# Mutating a nanobody against a dienelactone hydrolase family protein

Our target is a bacterial dienelactone hydrolase family protein: MEITTAWTTLDVDGQPMQAFTARPVAPGSFPGVVLLQEIFGVNDHIRDVAGRIAAEGKVVIAPDLYHRVEPGVSLGYEPADIARGKKLKATVTAEGFDADLAACLAWLDSDPGTRTGPRGCIGFCFGGHLAFRAAANPAIGATASFYGAGIPDWSPGGGPPTLTLAPRIRGRILCFFGGRDPSIPPEHVEAIRQALADAGVDYEVRVFPDAGHGFFCDRRSAYDPPAAAAAWQAVLGLFAELH

Our starting nanobody is: QVQLVETGGGLVQPGGSLRLSCTASGFIFSDYDLRWVRQAPGKGLEWLSGILGTYGYTTYADSVKGRFTISRDNAKNTLYLQMNSLQPDDTAVYFCAARPLSGEGGDEYDEVKEYWGQGTQVTVSS

Co-folded model of the target and the binder:
């Protein structure tokens, strides 16, 4: 579908947050999806993914998760970008993210072109970790979490690991991992699988044996075209269930 | 100097039990996720079990679930593997390994420093 994009500004507890939006130009209403950035900000890759989802008949919002400390971050993938992105990631807290997510959901609820109903969420790397957290929000009915590191042993700002939220997930969640991802060892993947199964969640955990960290990003050497294509088809099937 | 030393291996009859220990020094033990891995003769490495984070989530490969139990004692800097109902195909060199918690240098894009023990032989034979 033909799409249009724009930046909008949301209010989060009295603080401005820029968010990138992508939507079909066609008339009518479409399901809403929240897209969560990697450590690099809402950069060219994240904006491209927003457009790709919107072209499938969705209204997409991608919040600038760094808005409290440095608005408008858009990094590449050089070692200096990685170092800066890690410092910025360290400033994000679980409570801050929950507020940012709530603002995105409120925006989708108030938008006349966004259809009423459960929301989708998709995220990559750091955003994959946060997508797992977002899945615990009752407004989220469909989640795609890509290579989210630290889910069993960490949460933003400290406190209980994000995995402790698994019993609160009410929608369907797909978790994608690379089998050669050095940041996500097999014991982490198994812990995620066990927690989702124990909680009775409608889930799938998919491991691409030869893929590394960031295998979906076609701007990086880690890009794995067969894994990315298979994961994308699964995401399309997942988000097609949003009505 | 960082060290992980496995002990408790040996020869055991089928159906028997062994308890492996892995004693750590040279790093802050509580800042690490811990795991057991084995290598059978002529095979690659097989991950068996992990004990993760401060909550101590335990995970097991299907091949050992219900028979093996992982635990840690942070006061003694020691990781354990209780192995019950051992069978001949459990014969392997058993390694412990330590990986930083995600917030302690095990995050995305970190150069992850994993520490490994030298291994201890377990032989299950009549």
């Amino acid at each position: 579908m033909e799409i249009t994009t724009a930046w909008t500004t949301l209010d989060v507890d009295g603080q401005p947050m820029q968010a990138f939006t992508a939507r079909p130009v066609a008339p009518g209403s479409f399901p809403g999806v929240v897209l969560l950035q990697e450590i690099f900000g809402v950069n060219d890759h994240i904006r491209d993914v927003a457009g790709r989802i919107a072209a499938e008949g969705k209204v997409v919002i991608a919040p600038d998760l760094y808005h409290r400390v440095e608005p408008g971050v858009s990094l590449g993938y050089e070692p200096a970008d990685i170092a800066r992105g890690k410092k910025l990631k360290a400033t994000v807290t679980a409570e801050g993210f929950d507020a940012d997510l709530a603002a995105c959901l409120a925006w989708l609820d108030s938008d006349p072109g966004t259809r009423t109903g459960p929301r989708g969420c998709i995220g990559f790397c750091f955003g994959g970790h946060l997508a797992f957290r977002a899945a615990a929000n009752p407004a989220i009915g469909a989640t795609a979490s890509f290579y989210g590191a630290g889910i069993p042993d960490w949460s933003p700002g400290g406190g209980p690991p994000t995995l402790t939220l698994a019993p609160r997930i009410r929608g369907r969640i797909l978790c994608f991992f690379g089998g050669r991802d050095p940041s996500i060892p097999p014991e982490h993947v198994e812990a995620i699988r066990q927690a989702l199964a124990d909680a009775g969640v409608d889930y799938e955990v998919r491991v691409f044996p030869d893929a590394g960290h960031g295998f979906f990003c076609d701007r990086r050497s880690a890009y794995d075209p067969p894994a990315a294509a298979a994961a994308w088809q699964a995401v399309l099937g997942l988000f097609a269930e949003l009505h | 100097q960082v060290q992980l030393v496995e002990t408790g291996g040996g020869l055991v009859q089928p159906g028997g039990s062994l308890r492996l220990s892995c004693t750590a020094s040279g790093f802050i033990f509580s800042d690490y996720d811990l795991r057991w891995v084995r290598q059978a003769p002529g095979k690659g490495l097989e991950w068996l079990s992990g004990i993760l984070g401060t909550y101590g989530y335990t995970t097991y490969a299907d091949s050992v679930k219900g028979r093996f139990t992982i635990s840690r004692d942070n006061a003694k800097n020691t990781l354990y593997l209780q192995m019950n109902s051992l069978q001949p195909d459990d014969t392997a060199v058993y390694f412990c390994a330590a990986r930083p918690l995600s917030g302690e240098g095990g995050d995305e894009y970190d150069e992850v420093k994993e520490y490994w023990g030298q291994g201890t032989q377990v032989t299950v034979s009549s």

Every structure and outcome here is computed rather than measured, and may not reflect real binding.

## p.Lys113Leu

We begin with p.Lys113Leu in the binder's CDR3, numbering sequentially along the chain. This lysine has no stable contact with the target. The variant's predicted association is disfavored relative to the starting design, our baseline. Leucine makes no stable contact either, and packing against target Pro152, Asp153 and Thr164 is lost elsewhere, for no evident local reason.

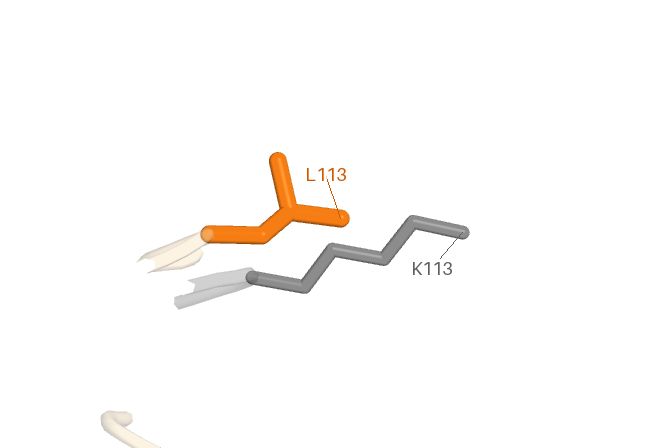
Close-up of p.Lys113Leu, old side chain gray and new orange, with no target residue (blue in other close-ups) near enough to draw. Here and below, any dashes link polar atoms that lie close in one sampled model; the text goes by what most predictions agree on, which may be fewer bonds.

## p.Gly103Phe

Next we evaluate p.Gly103Phe, at a CDR3 glycine that grazes target Trp154. This variant is predicted to bind far more weakly, and it cannot be placed reliably on the target. Perhaps the loop needs glycine's small size or flexibility.

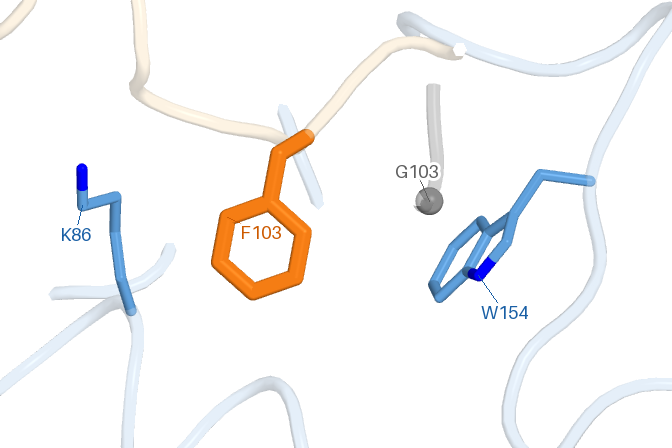
The p.Gly103Phe variant laid onto the baseline pose, with target Lys86 and Trp154.

## p.Arg99Leu

The binder's Arg99 hydrogen-bonds to the backbone of target Pro182 and Ser183 and rests against Pro185. The predicted outcome of p.Arg99Leu is a large loss. No dependable pose emerges, plausibly because leucine's side chain cannot supply those hydrogen bonds.

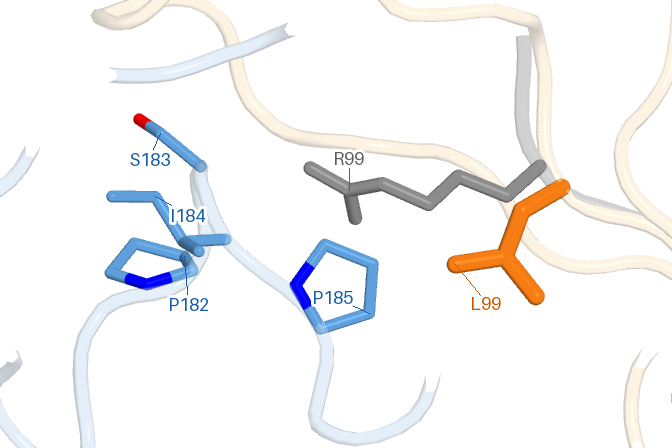
Close-up of p.Arg99Leu with target Pro182, Ser183, Ile184 and Pro185.

## p.Leu101His

Also in CDR3, Leu101 leans on target Asp153. Here's the takeaway for p.Leu101His: predicted binding holds about steady. Histidine keeps the packing and hydrogen-bonds to Asp153's backbone, while binder Tyr55 loses target Thr164. These changes may cancel, and we keep leucine.

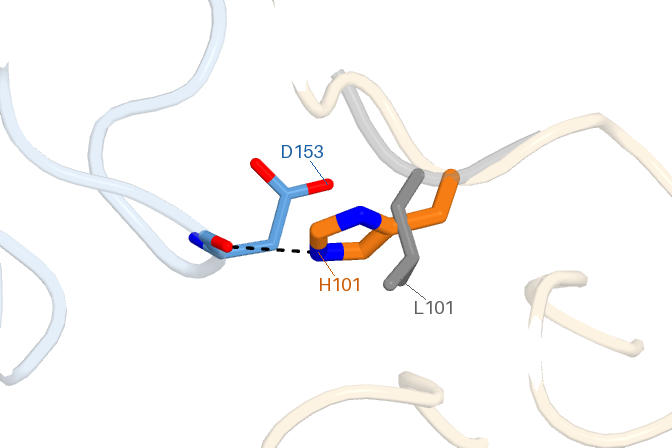
Close-up of p.Leu101His with target Asp153.

## p.Gly103Trp

Back to the glycine beside target Trp154. With p.Gly103Trp, the binder is expected to bind far less tightly. As with phenylalanine, we get no trustworthy pose, which suggests that bulk disturbs this loop.

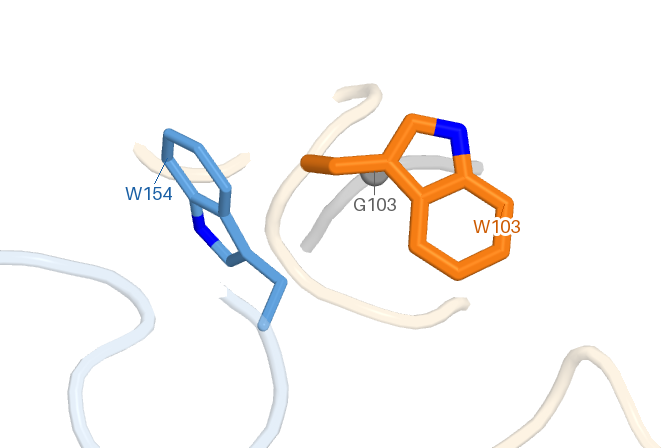
Close-up of p.Gly103Trp with target Trp154.

## p.Tyr55Leu

Over in CDR2, Tyr55 lies against target Pro161 and Thr164. If we make p.Tyr55Leu, the binder is predicted to bind more strongly, and this becomes our baseline. Leucine retains only the Pro161 contact. A smaller nonpolar side chain may simply fit better against that proline ring.

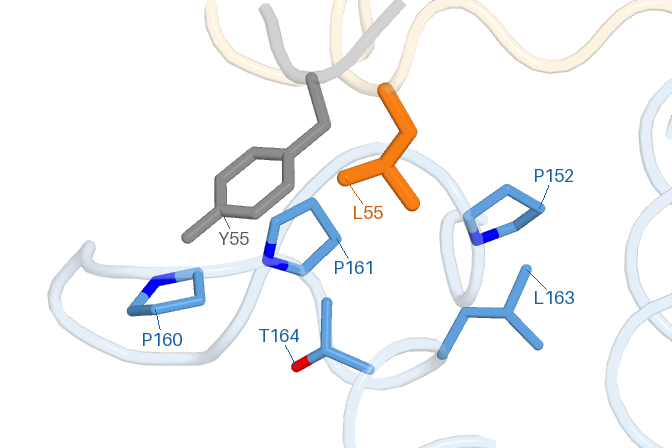
Close-up of p.Tyr55Leu with target residues including Pro161 and Thr164.

## p.Phe29Ile and p.Tyr57Phe

Now two mutations together. Phe29 in CDR1 has no lasting target contact, while Tyr57 in CDR2 meets target Leu163, Ala191 and Ala195. For the binder carrying p.Phe29Ile and p.Tyr57Phe, predicted association is favored over the baseline, so both carry forward.

Ile29 makes no lasting contact either, and Phe57 keeps Leu163 and Ala191. Shedding a hydroxyl may suit that nonpolar patch, but we cannot credit either mutation alone.

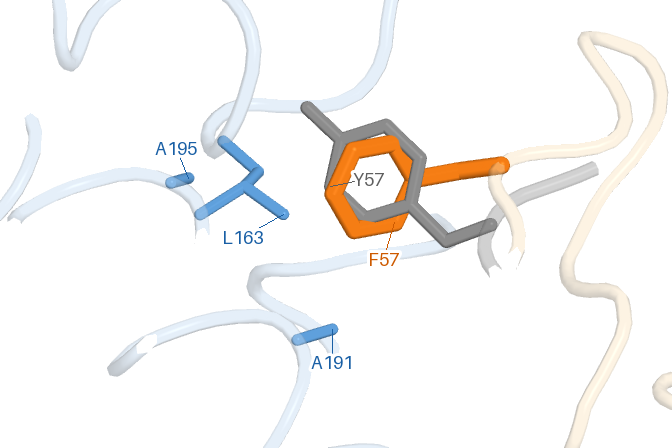
Close-up of p.Tyr57Phe with target Leu163, Ala191 and Ala195.

## p.Phe57Arg and p.Tyr109Asn

We evaluate p.Phe57Arg, on that same patch, together with p.Tyr109Asn in CDR3. Tyr109 nestles among target Ile39, Phe40, Ile82, Cys125, His213 and Arg220, hydrogen-bonding to the arginine. This variant is predicted to bind far more weakly than the baseline.

Arg57 keeps only Leu163. Asn109 trades all the ring's contacts for a hydrogen bond to His213's backbone, and binder Glu108 loses its salt bridge to target Lys89. Emptying the tyrosine's pocket probably hurts, though placing a charge on a nonpolar patch could too.

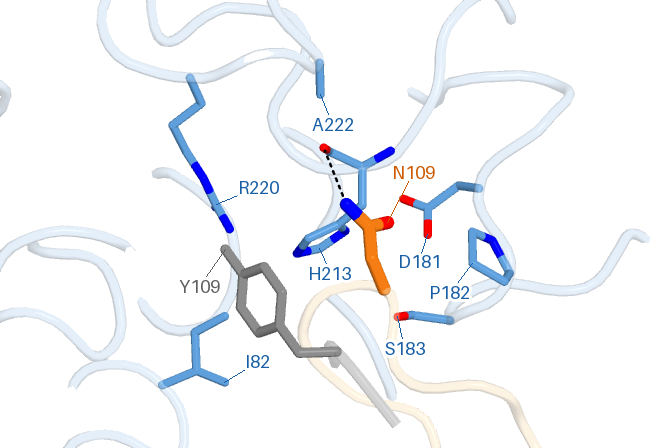
Close-up of p.Tyr109Asn with target residues including Ile82, His213 and Arg220.

## p.Phe57Leu

What if we change only the binder's Phe57, which covers target Leu163 and Ala191? The predicted outcome of p.Phe57Leu is a loss. Leucine hardly reaches Leu163 and gives up Ala191, so this position seems to need a ring's reach as well as hydrophobicity.

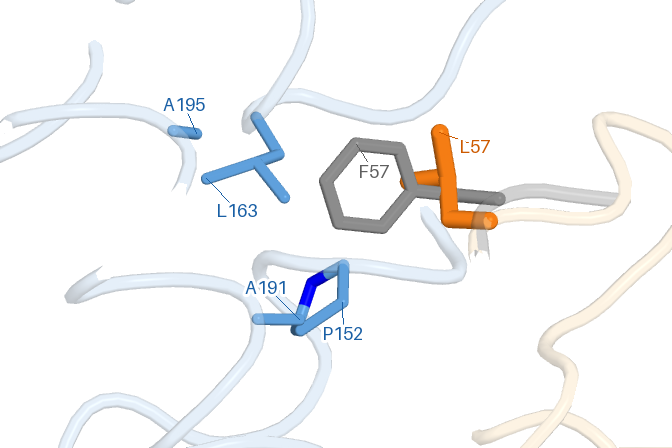
Close-up of p.Phe57Leu with target Pro152, Leu163, Ala191 and Ala195.

## p.Arg35Ser

In CDR1, Arg35 lies against target Glu187 and forms a salt bridge with it. Here's the takeaway for p.Arg35Ser: predicted binding deteriorates. Serine only brushes Glu187, and salt bridges from binder Lys65 to target Glu190 and binder Asp107 to target Lys89 also disappear. Arginine's length and charge probably both matter.

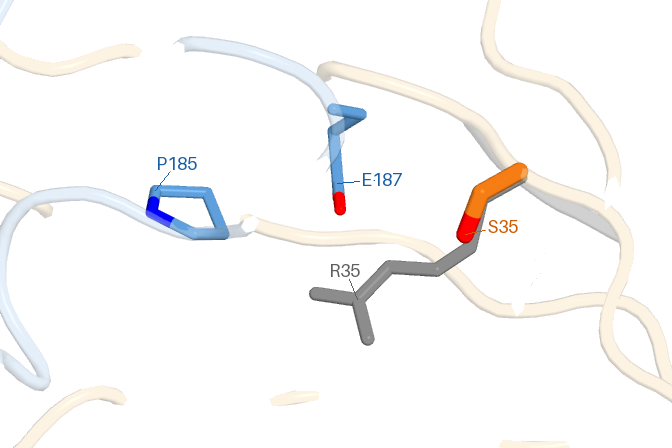
Close-up of p.Arg35Ser with target Pro185 and Glu187.

## p.Thr59Ala

Thr59 in CDR2 sits against Glu190 and Ala191 on a target helix. With p.Thr59Ala, the binder is expected to bind far more tightly, giving us a new baseline.

Alanine keeps both contacts and adds Glu187. Elsewhere, binder Phe57 gains target Thr164, and binder Ser102 gains target Trp154. Trimming the branched side chain may let the nanobody settle closer to the helix.

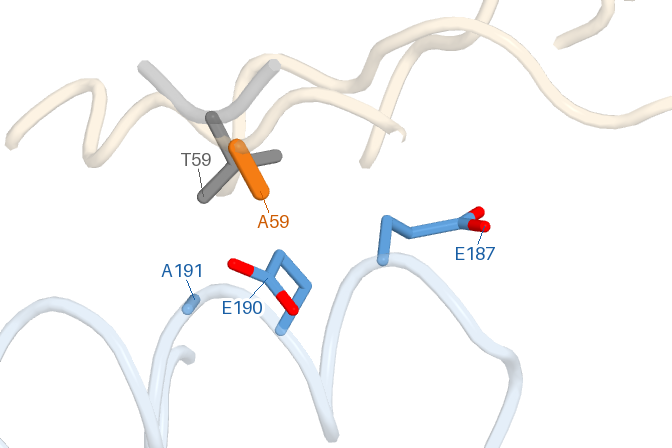
Close-up of p.Thr59Ala with target Glu187, Glu190 and Ala191.

## p.Gly103Trp on the current baseline

The binder's Gly103 still just skims target Trp154. If we make p.Gly103Trp here, the binder is predicted to bind less strongly. This time we have a pose, and the new ring does pack against Trp154. But binder Ser102 loses that contact, and binder Glu108 loses target Lys89 and Cys125. The loop seems to accommodate tryptophan at its neighbors' expense.

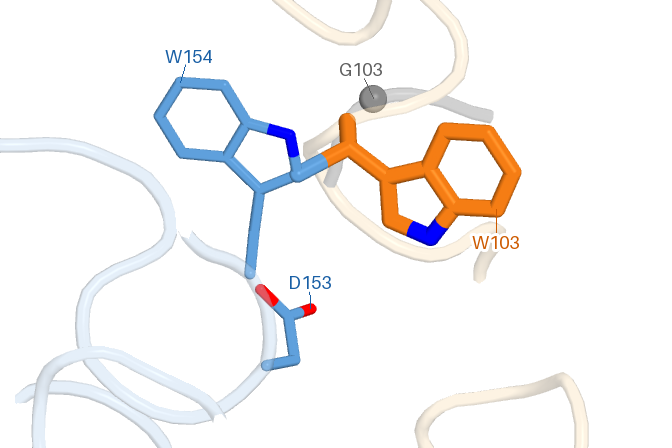
Close-up of p.Gly103Trp with target Asp153 and Trp154.

## p.Asp33Thr

Asp33 in CDR1 hydrogen-bonds to target His188, but also sits against target Asp153, a like charge. For the binder carrying p.Asp33Thr, predicted association is strongly disfavored relative to the baseline. Threonine touches Glu187 instead of either partner. Losing the histidine bond apparently outweighs any relief from charge repulsion.

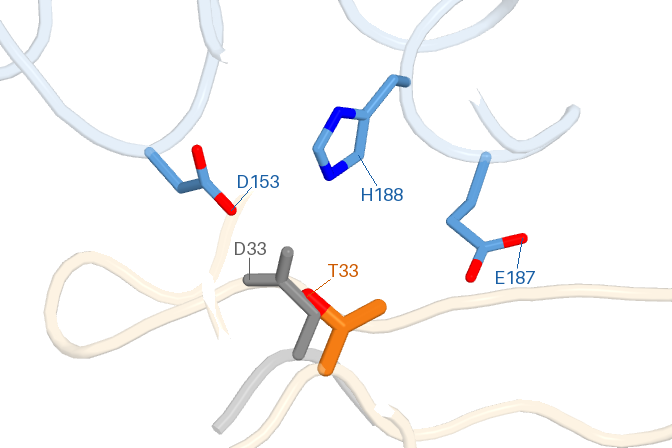
Close-up of p.Asp33Thr with target Asp153, Glu187 and His188.

## p.Leu52Phe

We evaluate p.Leu52Phe, at a CDR2 leucine tucked against target Pro152, Glu187 and His188. This variant is predicted to bind more weakly.

Phenylalanine keeps those partners and adds Ala191, and new contacts appear elsewhere. Yet binder Trp47 loses target Pro186 and its hydrogen bond to Glu187, and binder Ala59 loses Glu187 too. The larger ring may wedge its neighbors off the helix.

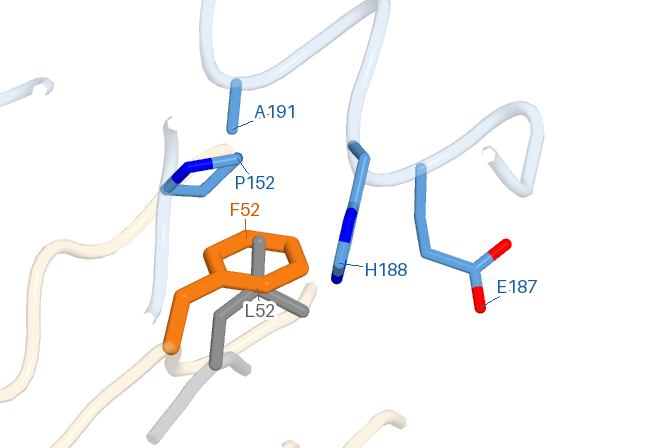
Close-up of p.Leu52Phe with target Pro152, Glu187, His188 and Ala191.

## p.Val112Pro

Val112 in CDR3 makes only glancing contact with target Pro182. The predicted outcome of p.Val112Pro is essentially no change, so valine stays. Proline has no persistent target contact, suggesting that this position contributes little.

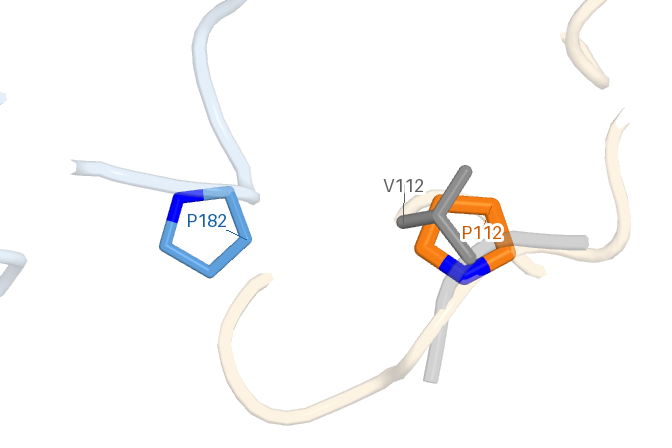
Close-up of p.Val112Pro with target Pro182.

## p.Asp33Asn

We return to the binder's Asp33, beside target Asp153 and His188. Here's the takeaway for p.Asp33Asn: predicted binding holds roughly steady, and we keep aspartate.

Asparagine hydrogen-bonds to both partners and removes the like charge, though binder Phe57 and Leu101 lose some packing. Set beside threonine, this points to the His188 bond as what matters.

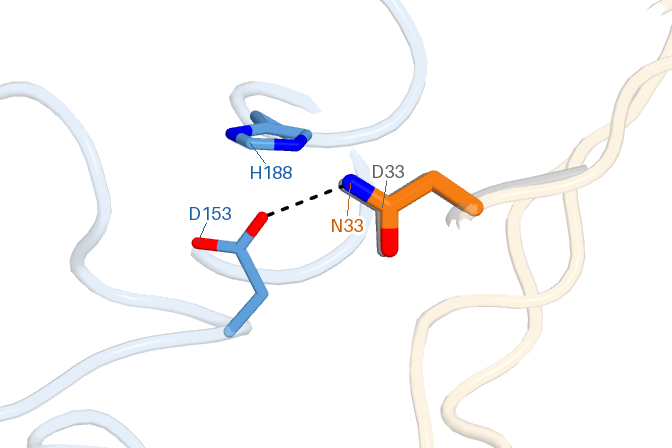
Close-up of p.Asp33Asn with target Asp153 and His188.

## p.Leu52Tyr

Consider again the binder's Leu52, against target Pro152, Glu187 and His188. With p.Leu52Tyr, the binder is expected to bind far less tightly. Its placement is too uncertain to read contacts from, but the hydroxyl may worsen the crowding we suspect with phenylalanine.

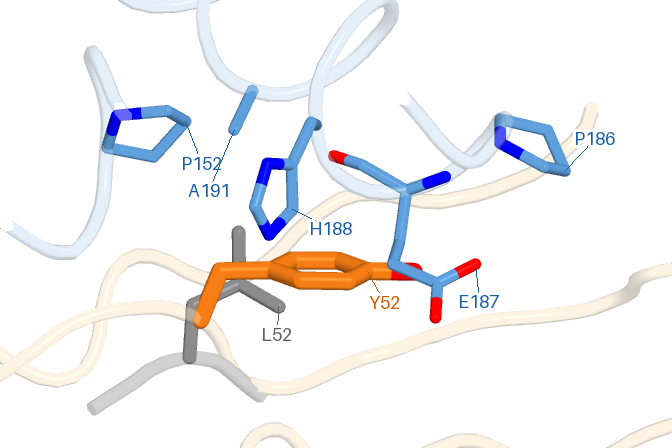
The p.Leu52Tyr variant laid onto the baseline pose, with target residues including Pro152, Glu187 and His188.

## What this target wants from a binder

Our best design carries p.Phe29Ile, p.Tyr55Leu, p.Tyr57Phe and p.Thr59Ala. It has a confidently modelled interface and is predicted to bind far better than the starting nanobody.

Its sequence is: QVQLVETGGGLVQPGGSLRLSCTASGFIISDYDLRWVRQAPGKGLEWLSGILGTLGFTAYADSVKGRFTISRDNAKNTLYLQMNSLQPDDTAVYFCAARPLSGEGGDEYDEVKEYWGQGTQVTVSS

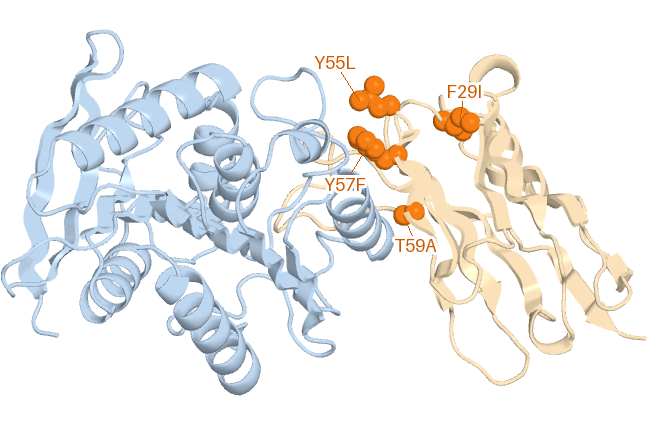
The final complex, target pale blue and binder pale orange, with side chains that differ from the start as orange spheres.

In CDR2, the predictions favor nonpolar side chains of well-matched size: leucines at 52 and 55, an aromatic ring at 57, and a small alanine at 59. In CDR1, they favor aspartate or asparagine at 33 to hydrogen-bond with target His188, and arginine at 35 to pair with target Glu187.

In CDR3, they favor Arg99 against the target's backbone, glycine at 103, and probably Tyr109 in its pocket, though no variant changes that tyrosine alone. The modelled interface also includes binder Trp47 on the helix, Ser102 bonding to target Asp153, and Glu108 and Asp110 pairing with target Lys89 and Lys86, all untested by mutation.

The predictions disfavor aromatic bulk at binder positions 52 and 103, leucine at 57 or 113, and giving up the polar contacts at 33, 35 and 99.